Designing a minibinder against the acetyltransferase PseH

The target is the acetyltransferase PseH: MIKLKNFTELNSQEIELIFKWRNHPDINQFMKTKYIDFEEHLRFLKKLHQDSSKKYFLVFQDEQIIGVIDFVNITTKSCEFGLYAKPNLKGVGQILMNEIIKYAFENLKVNTLKAYVFKDNRKALKLYQQNHFTIYDEDKDFYHICLKQSDCKALPS

The starting binder is: NEEEEDEELFKEFRKRARERGLPDPAEAWREYFKSEDPEARELFREAVEIFLEIMRERGIIKKEN

Here is the predicted structure of the unmutated complex.
Amino acid sequence: MIKLKNFTELNSQEIELIFKWRNHPDINQFMKTKYIDFEEHLRFLKKLHQDSSKKYFLVFQDEQIIGVIDFVNITTKSCEFGLYAKPNLKGVGQILMNEIIKYAFENLKVNTLKAYVFKDNRKALKLYQQNHFTIYDEDKDFYHICLKQSDCKALPS
Amino acid sequence: NEEEEDEELFKEFRKRARERGLPDPAEAWREYFKSEDPEARELFREAVEIFLEIMRERGIIKKEN
């Protein structure tokens, strides 16, 4: 059973956990800012209470924390997404991806999911291709990908 | 405005952390991240609890039931 816990509802142990994960080498290597200090982390969490364009979730599978999914730049039609697994946990990428697609189209009721993916992030690119994301643009460092809800209705689940 | 509210909130946070003898919040994460000492982890969690307490006092999150 999959459960999503909003970052605005985390307890102190969970806040500590996501702080450590955010600064873990396996996770921060693909982030714009490598390290975030403690007060910056708390400011981010506080701002989530007042920013309807962003939603972050801690993901549980059978009472076990498996990773984080997020949505940013949420509008009525689209949002951007991100995800990362618990450090050293393997084989959960598709589970996280399924929850992103479900939440975006069913809860946020957008019709388009977008992301920017580092060109050398082969694992992420493979996952997105397997979920029928298409590359619609690129720049020096990133592929720009999207998935439309209309394309999902045609897919066998 | 919200920026001024945030600055007042985090000013109060730092004040309470200092009164309880907790490490500088900017430096505590570095020592915690490198240490597996249970006492260091408890100090980190105490700082988070101060933050949550202030958030509850200001009505940003719900009070504990």
């Amino acid at each position: 059973m999959i459960k999503l816990k909003n970052f605005t509802e985390l307890n102190s142990q969970e806040i500590e956990l996501i702080f450590k994960w955010r600064n873990h080498p396996d996770i921060n290597q693909f982030m714009k800012t490598k390290y975030i200090d403690f007060e910056e982390h708390l400011r981010f969490l506080k701002k989530l209470h007042q920013d309807s364009s962003k939603k972050y979730f801690l993901v549980f599978q059978d009472e076990q924390i498996i990773g984080v999914i997020d949505f940013v730049n949420i509008t009525t039609k689209s949002c951007e997404f991100g995800l990362y697994a618990k450090p050293n946990l393997k084989g959960v990428g598709q589970i996280l991806m399924n929850e992103i697609i479900k939440y975006a189209f069913e809860n946020l009721k957008v019709n388009t999911l977008k992301a920017y993916v580092f060109k050398d992030n082969r694992k992420a690119l493979k996952l997105y291709q397997q979920n029928h994301f298409t590359i619609y643009d690129e720049d020096k460092d990133f592929y720009h990908i999207c998935l439309k809800q209309s394309d999902c209705k045609a897919l066998p689940s | 405005n919200e920026e001024e509210e945030d600055e007042e909130l985090f000013k109060e946070f730092r004040k309470r952390a200092r009164e309880r003898g907790l490490p500088d919040p900017a430096e505590a994460w570095r020592e915690y991240f490198k240490s597996e000492d249970p006492e260091a982890r408890e100090l980190f969690r105490e700082a988070v609890e101060i933050f949550l307490e202030i958030m509850r006092e200001r009505g940003i999150i719900k009070k504990e039931n």

All structures and outcomes here are computed predictions, not measurements, and real binding may differ.

The starting binder serves as the template, the best design so far, and the first mutant adds A26G, F33E and L52K. A26 has no steady contact, loop residue F33 rests on target N23, and L52 in helix 3 lies against target S12 and I15. This mutant is predicted to bind about the same, so the template stays. E33 meets target F19 and hydrogen bonds to Y35, while K52 bonds to the backbone of target L10. These gains may offset losses such as the salt bridge from binder R45 to target E16.

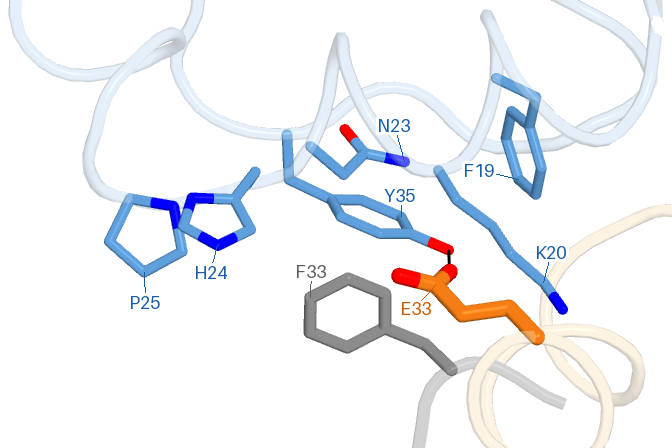
F33E near target F19, N23 and Y35, with the old side chain gray, the new one orange and target residues blue. Each close-up shows one of several predicted models, with close polar atoms joined by dashes; the text follows the consensus of the predictions, so the two can differ.

Next come E8A in helix 1 and E27A in helix 2, replacing glutamates with no steady target contact. Of template and mutant, neither is predicted to be the better binder, and the mutations are dropped. The alanines make no contact either, which probably explains why these charges are dispensable.

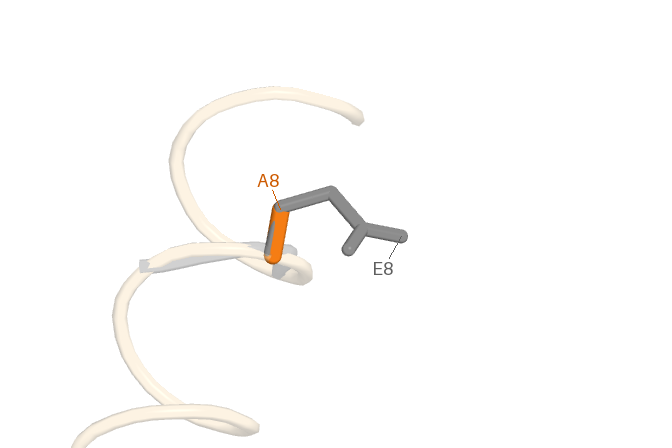
E8A, with no target residue close enough to draw.

E27I and R58K also alter positions off the interface, in helices 2 and 3. The predicted call is no real effect on binding, and the template stands. Neither new side chain engages the target, so position 27 appears to accept charged, small and branched residues alike.

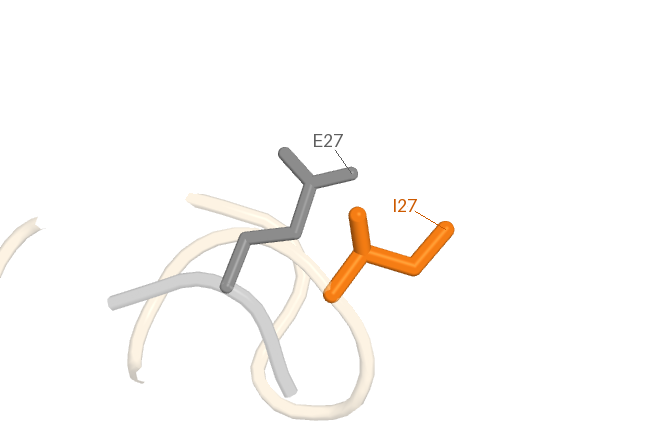
E27I, with no target residue near enough to show.

Now take E49D, L52H and I60V. E49 hydrogen bonds to target S12, L52 covers target S12 and I15, and loop residue I60 lies against target K46 and H49. Under these mutations, predicted affinity hardly moves, and none is kept. The shorter D49 loses its contact, H52 only grazes target L10 and I15, and V60 keeps the isoleucine's partners. The bond to target S12 seems expendable.

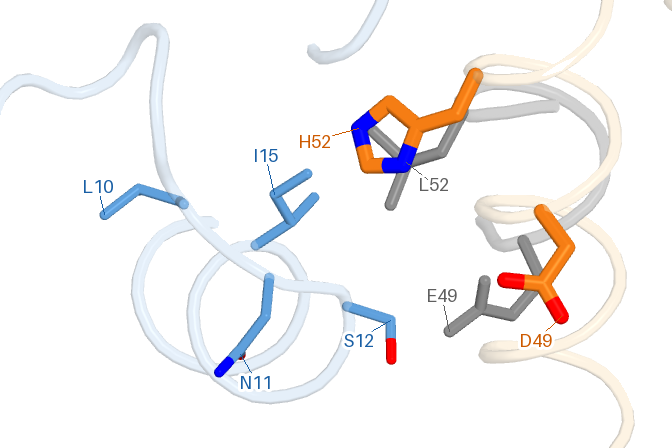
L52H and E49D beside target L10, N11, S12 and I15.

The next mutant combines L9F, R45L and M55L. L9 in helix 1 touches target K46. In helix 3, R45 lies along target Q13 and forms a salt bridge with E16, while M55 meets target K46 and H49. Once these mutations are made, the binder is expected to grip more tightly, and it becomes the template. F9 stays on target K46, binder L45 settles against target S12 and E16, and L55 makes only light contact. Binder F10, R41 and F51 gain packing against target K46, E16 and L45, respectively. Closer packing plausibly outweighs the lost salt bridge, although no single mutation can be credited.

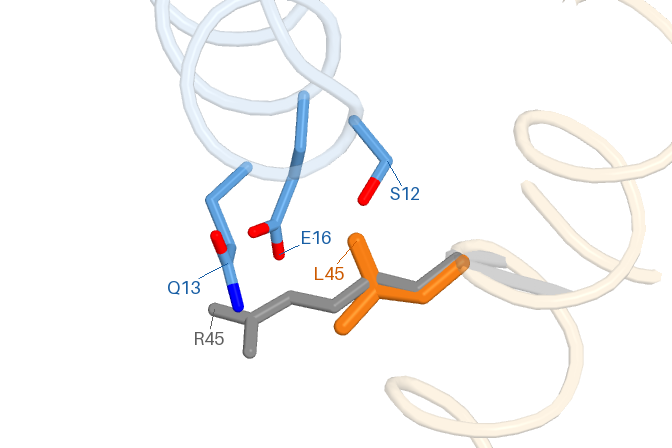
R45L beside target S12, Q13 and E16.

Consider F10M, L45R and V48E. F10 in helix 1 spans target E39, L42, R43 and K46, binder L45 touches target S12 and E16, and V48 in helix 3 sits among target S12, I15 and F38. This mutant is predicted to bind worse and is discarded. M10 loses target L42 and K46, and R45 merely brushes target S12. E48 bonds to the backbone of target E16 but brings the two negative charges close. Repulsion and thinner packing are both likely costs.

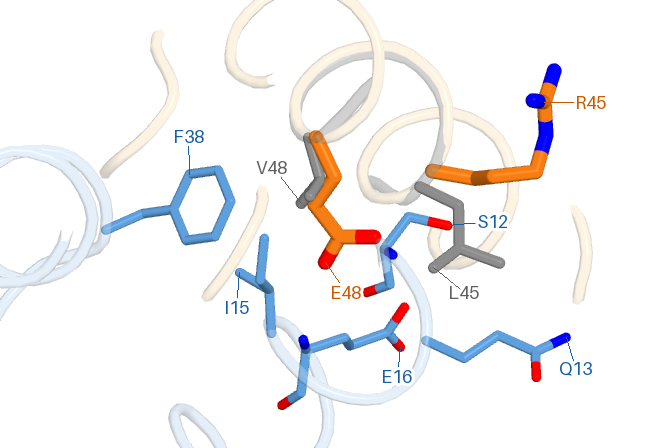
V48E and L45R near target S12, I15, E16 and F38.

F44V and F51Y change two rings in helix 3. F44 contacts target E16, F19 and F38, and F51 contacts target L42, L45 and K46. Between template and mutant, the prediction favors neither, so the template remains. V44 keeps only target E16, while Y51 gives up target L45 and hydrogen bonds to the backbone of K46. Either that bond compensates, or the ring at 44 matters less than its contacts suggest.

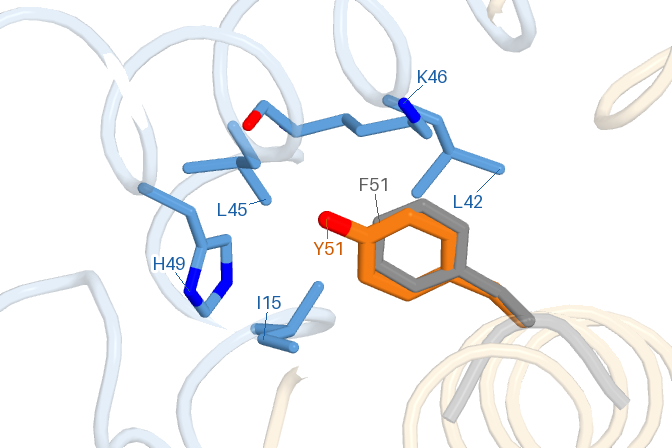
F51Y among target I15, L42, L45, K46 and H49.

Next are W29L, Y32D and I60N. W29 in helix 2 rests on target F19 and F38, loop residue Y32 hydrogen bonds to target E16 and K20, and I60 touches target H49. The predicted call is sharply reduced binding, and the mutant is set aside. L29 retains only target F38, D32 loses contact, and N60 bonds through its backbone to target H49. Removing both aromatic side chains probably strips useful packing and hydrogen bonds from this patch.

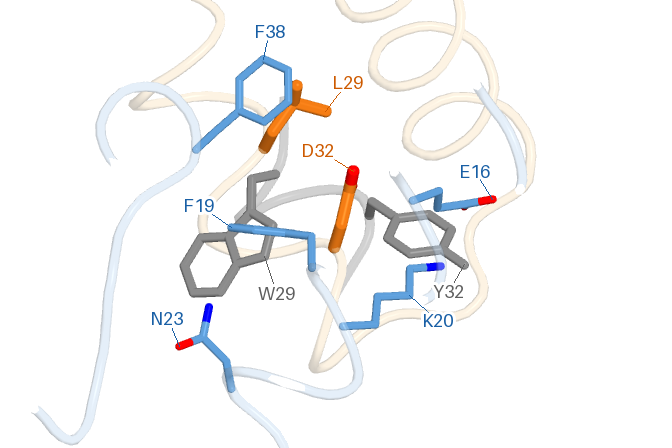
W29L and Y32D near target E16, F19, K20 and F38.

E2H and F10L both fall in helix 1, where E2 grazes target Q50 and F10 covers target E39, L42, R43 and K46. Under this pair, predicted affinity moves downward, so the template is unchanged. H2 leans on target Q50, but L10 only skims target E39 and R43. The lost ring is the likelier cause, since leucine offers less surface to the carbon-rich parts of these side chains.

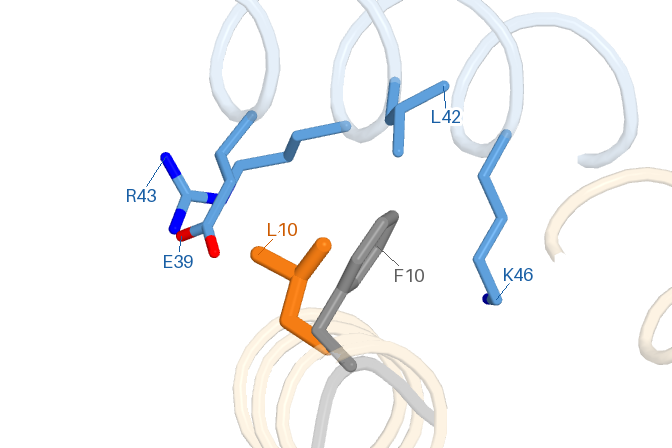
F10L facing target E39, L42, R43 and K46.

K34E changes a loop residue with no steady contact, and V48I enlarges the valine that sits among target S12, I15 and F38. With both made, the binder is expected to hold about as tightly as the template, which is retained. E34 stays off the target, while I48 keeps the valine's partners and adds target E16. There seems to be room for the extra carbon, but little reward.

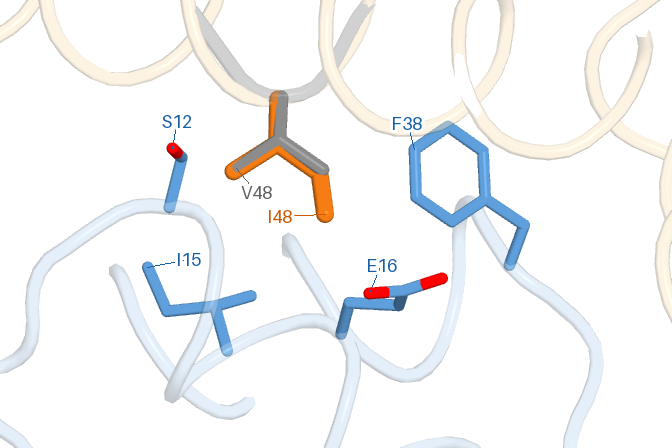
V48I among target S12, I15, E16 and F38.

Now come E2Q, F44V and E49K. E2 brushes target Q50, F44 lies against target E16, F19 and F38, and E49 bonds to target S12. This mutant is predicted to bind about the same and is not carried forward. Q2 hydrogen bonds to target Q50, V44 touches only target F38, and K49 scarcely reaches target S12. Valine is again tolerated at 44, with different companions, suggesting that the ring is optional.

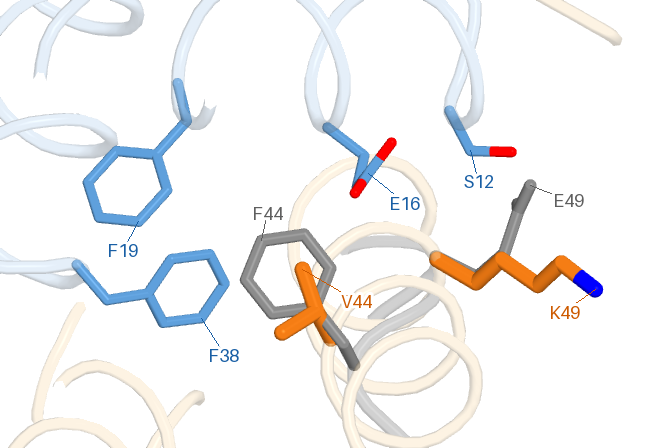
F44V and E49K near target S12, E16, F19 and F38.

W29F and F33E follow. W29 contacts target F19 and F38, while F33 has no steady contact in this template. Of the two designs, the better predicted binder is the mutant, which becomes the template. F29 keeps a ring on target F38, and E33 lies against target K20 and N23. Glutamate may suit the nearby lysine, although no salt bridge appears. F33E brought no net gain in the first mutant, so any benefit may depend on its surroundings, or the gain may come from W29F.

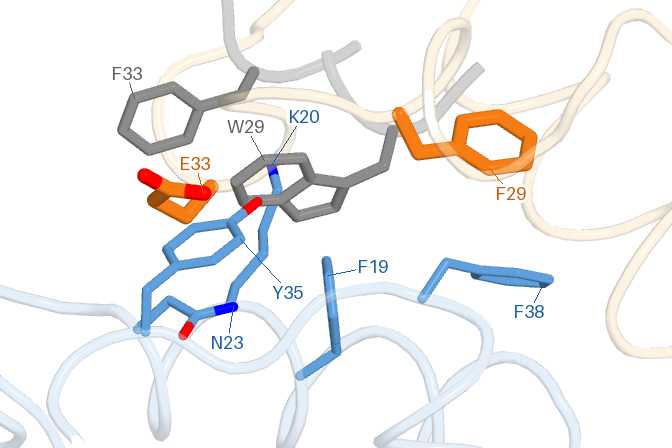
W29F and F33E near target F19, K20, N23 and F38.

Take E2Q, Y32F and V48I. E2 now rests on target Q50, Y32 lies across target E16, F19 and K20 and hydrogen bonds to E16, and V48 meets target S12, I15 and F38. The predicted call is reduced binding, and the template stays. Q2 and I48 keep their partners and add contacts, but F32 retains only target K20, and binder F13 leaves target F38. Since E2Q and V48I were tolerated in earlier mutants, the missing tyrosine hydroxyl is the main suspect.

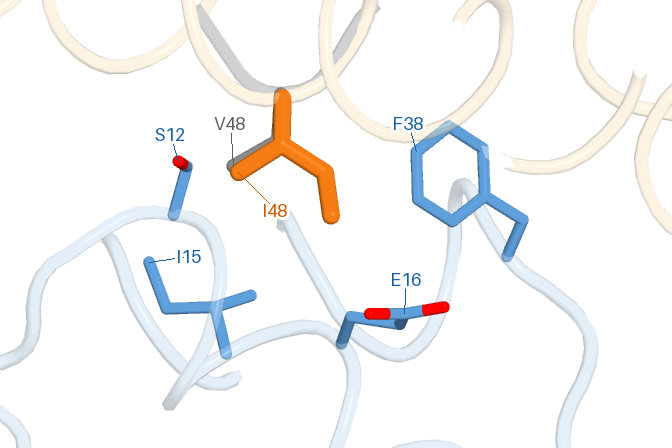
V48I beside target S12, I15, E16 and F38.

In the next mutant, F9H, E33R and L52A replace side chains that touch target K46, target K20 and N23, and target S12 and I15, respectively. Under these mutations, predicted affinity falls steeply, and all are dropped. H9 still meets target K46, but R33 loses target K20, perhaps through charge repulsion, and A52 makes no steady contact. Binder E7, F10 and F13 also lose contacts, so the cost may be spread across the interface.

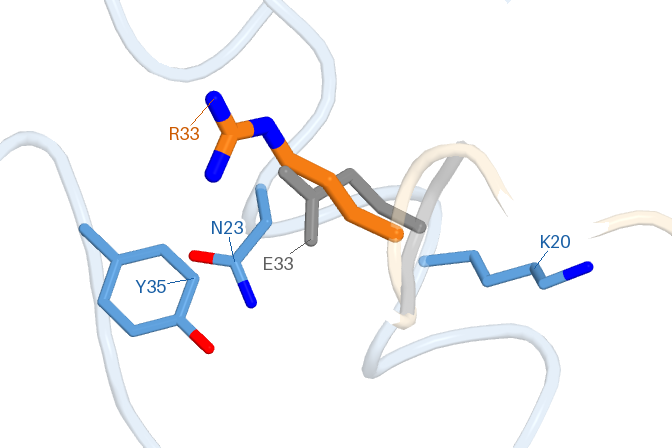
E33R near target K20, N23 and Y35.

E2R, E7R and F51R each introduce arginine. E2 touches target Q50, E7 in helix 1 forms a salt bridge with target R43, and F51 sits against target L42, L45 and K46. Once these are made, the binder is expected to grip far more loosely, so the template is kept. The complex cannot be modelled with confidence, leaving the new contacts unknown. Plausibly, positive charge is unwelcome beside target R43 and K46, especially where it replaces a ring packed against leucines.

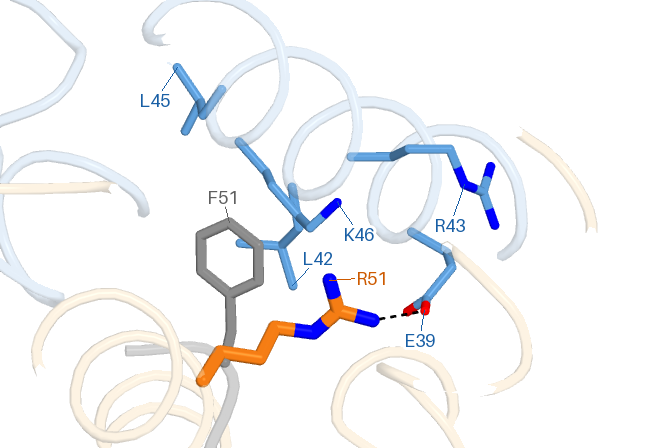
F51R with target E39, L42, R43, L45 and K46.

Next consider E7Q, F9E and F44W. E7 pairs with target R43, F9 rests on target K46, and F44 contacts target E16, F19 and F38. This mutant is predicted to bind much worse and is discarded. Q7 loses its salt bridge, and binder D6 loses one to target K47. Yet D6 gains one to target R43, E9 pairs with target K46, and W44 adds target I15. The contacts do not readily explain so large a drop.

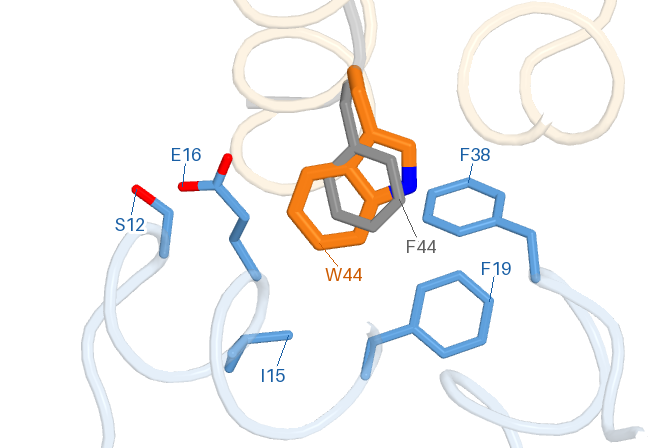
F44W among target S12, I15, E16, F19 and F38.

F10L, Y32E and L52F come together. F10 spans target E39, L42, R43 and K46, Y32 engages target E16, F19 and K20, and L52 covers target S12 and I15. Of template and mutant, the template is by far the better predicted binder, and it stays. Binder L10 just grazes target E39 and E32 loses contact, while F52 adds target N11. The losses at 10 and 32 echo earlier mutants and probably dominate.

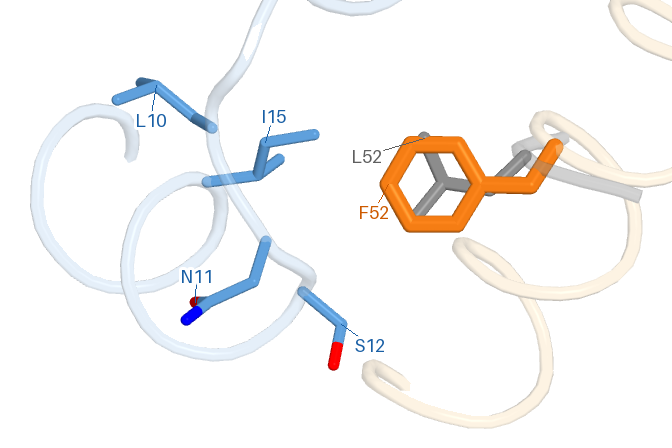
L52F beside target L10, N11, S12 and I15.

Now take F29V, L52V and L55E. F29 rests on target F38, L52 on target S12 and I15, and L55 lightly on target K46 and H49. The predicted call is greatly reduced binding, and nothing is kept. V29 touches target F19 and F38, V52 hardly reaches its partners, and E55 hydrogen bonds to target H49. Binder F10 also loses target K46. Reduced hydrophobic bulk may be responsible, but the mutations cannot be separated.

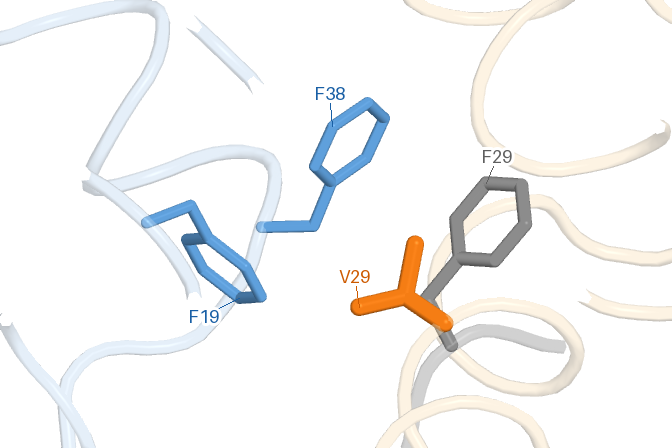
F29V beside target F19 and F38.

F10D and A47L change the ring that covers target E39, L42, R43 and K46 and a helix 3 alanine that touches target F38. Under this pair, predicted affinity drops a long way, and the template stands. D10 forms a salt bridge with target R43 but loses the ring's packing, and binder E7 loses its own bridge to that arginine. L47 has no steady contact. A charge pair appears to be a poor substitute for the ring, though the larger residue at 47 may contribute.

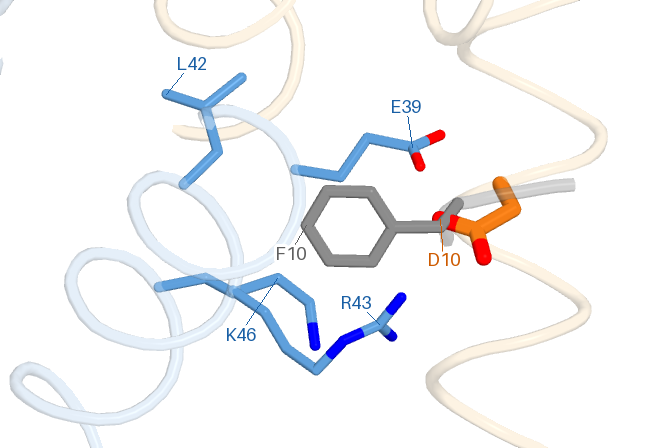
F10D facing target E39, L42, R43 and K46.

The best design overall carries L9F, W29F, F33E, R45L and M55L. It is predicted to bind better than the start, with a confidently modelled interface.

Its sequence is: NEEEEDEEFFKEFRKRARERGLPDPAEAFREYEKSEDPEARELFLEAVEIFLEILRERGIIKKEN

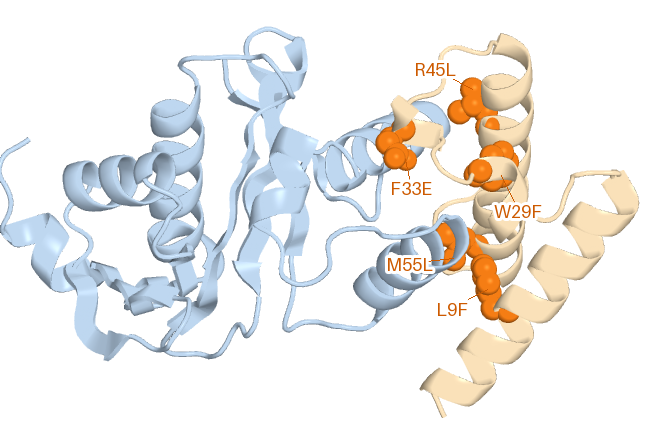
The whole final complex, target pale blue and binder pale orange, with side chains that differ from the start as orange spheres.

For PseH, the predictions favor a hydrophobic center edged with polar contacts. The clearest preferences are phenylalanine at binder position 10, spread over target E39, L42, R43 and K46, and tyrosine at 32, hydrogen bonded to target E16. Every mutant that replaces either is predicted to bind worse. An aromatic residue at 51 suits the patch around target L42, and valine or isoleucine at 48 suits target I15 and F38. Binder F9, L45 and L55 are favored as a group, as are F29 and E33. Leucine is a sound choice at 52, where lysine and histidine are tolerated but smaller residues appear only in mutants with much weaker predicted binding. Positions 44 and 49 allow some variation, as do those off the interface.

Because the mutations come in groups, the things to avoid are inferences. The predictions disfavor acidic residues at binder positions 10, 32 and 48, added positive charge facing target K20, R43 or K46, and giving up broad packing for an isolated salt bridge or hydrogen bond.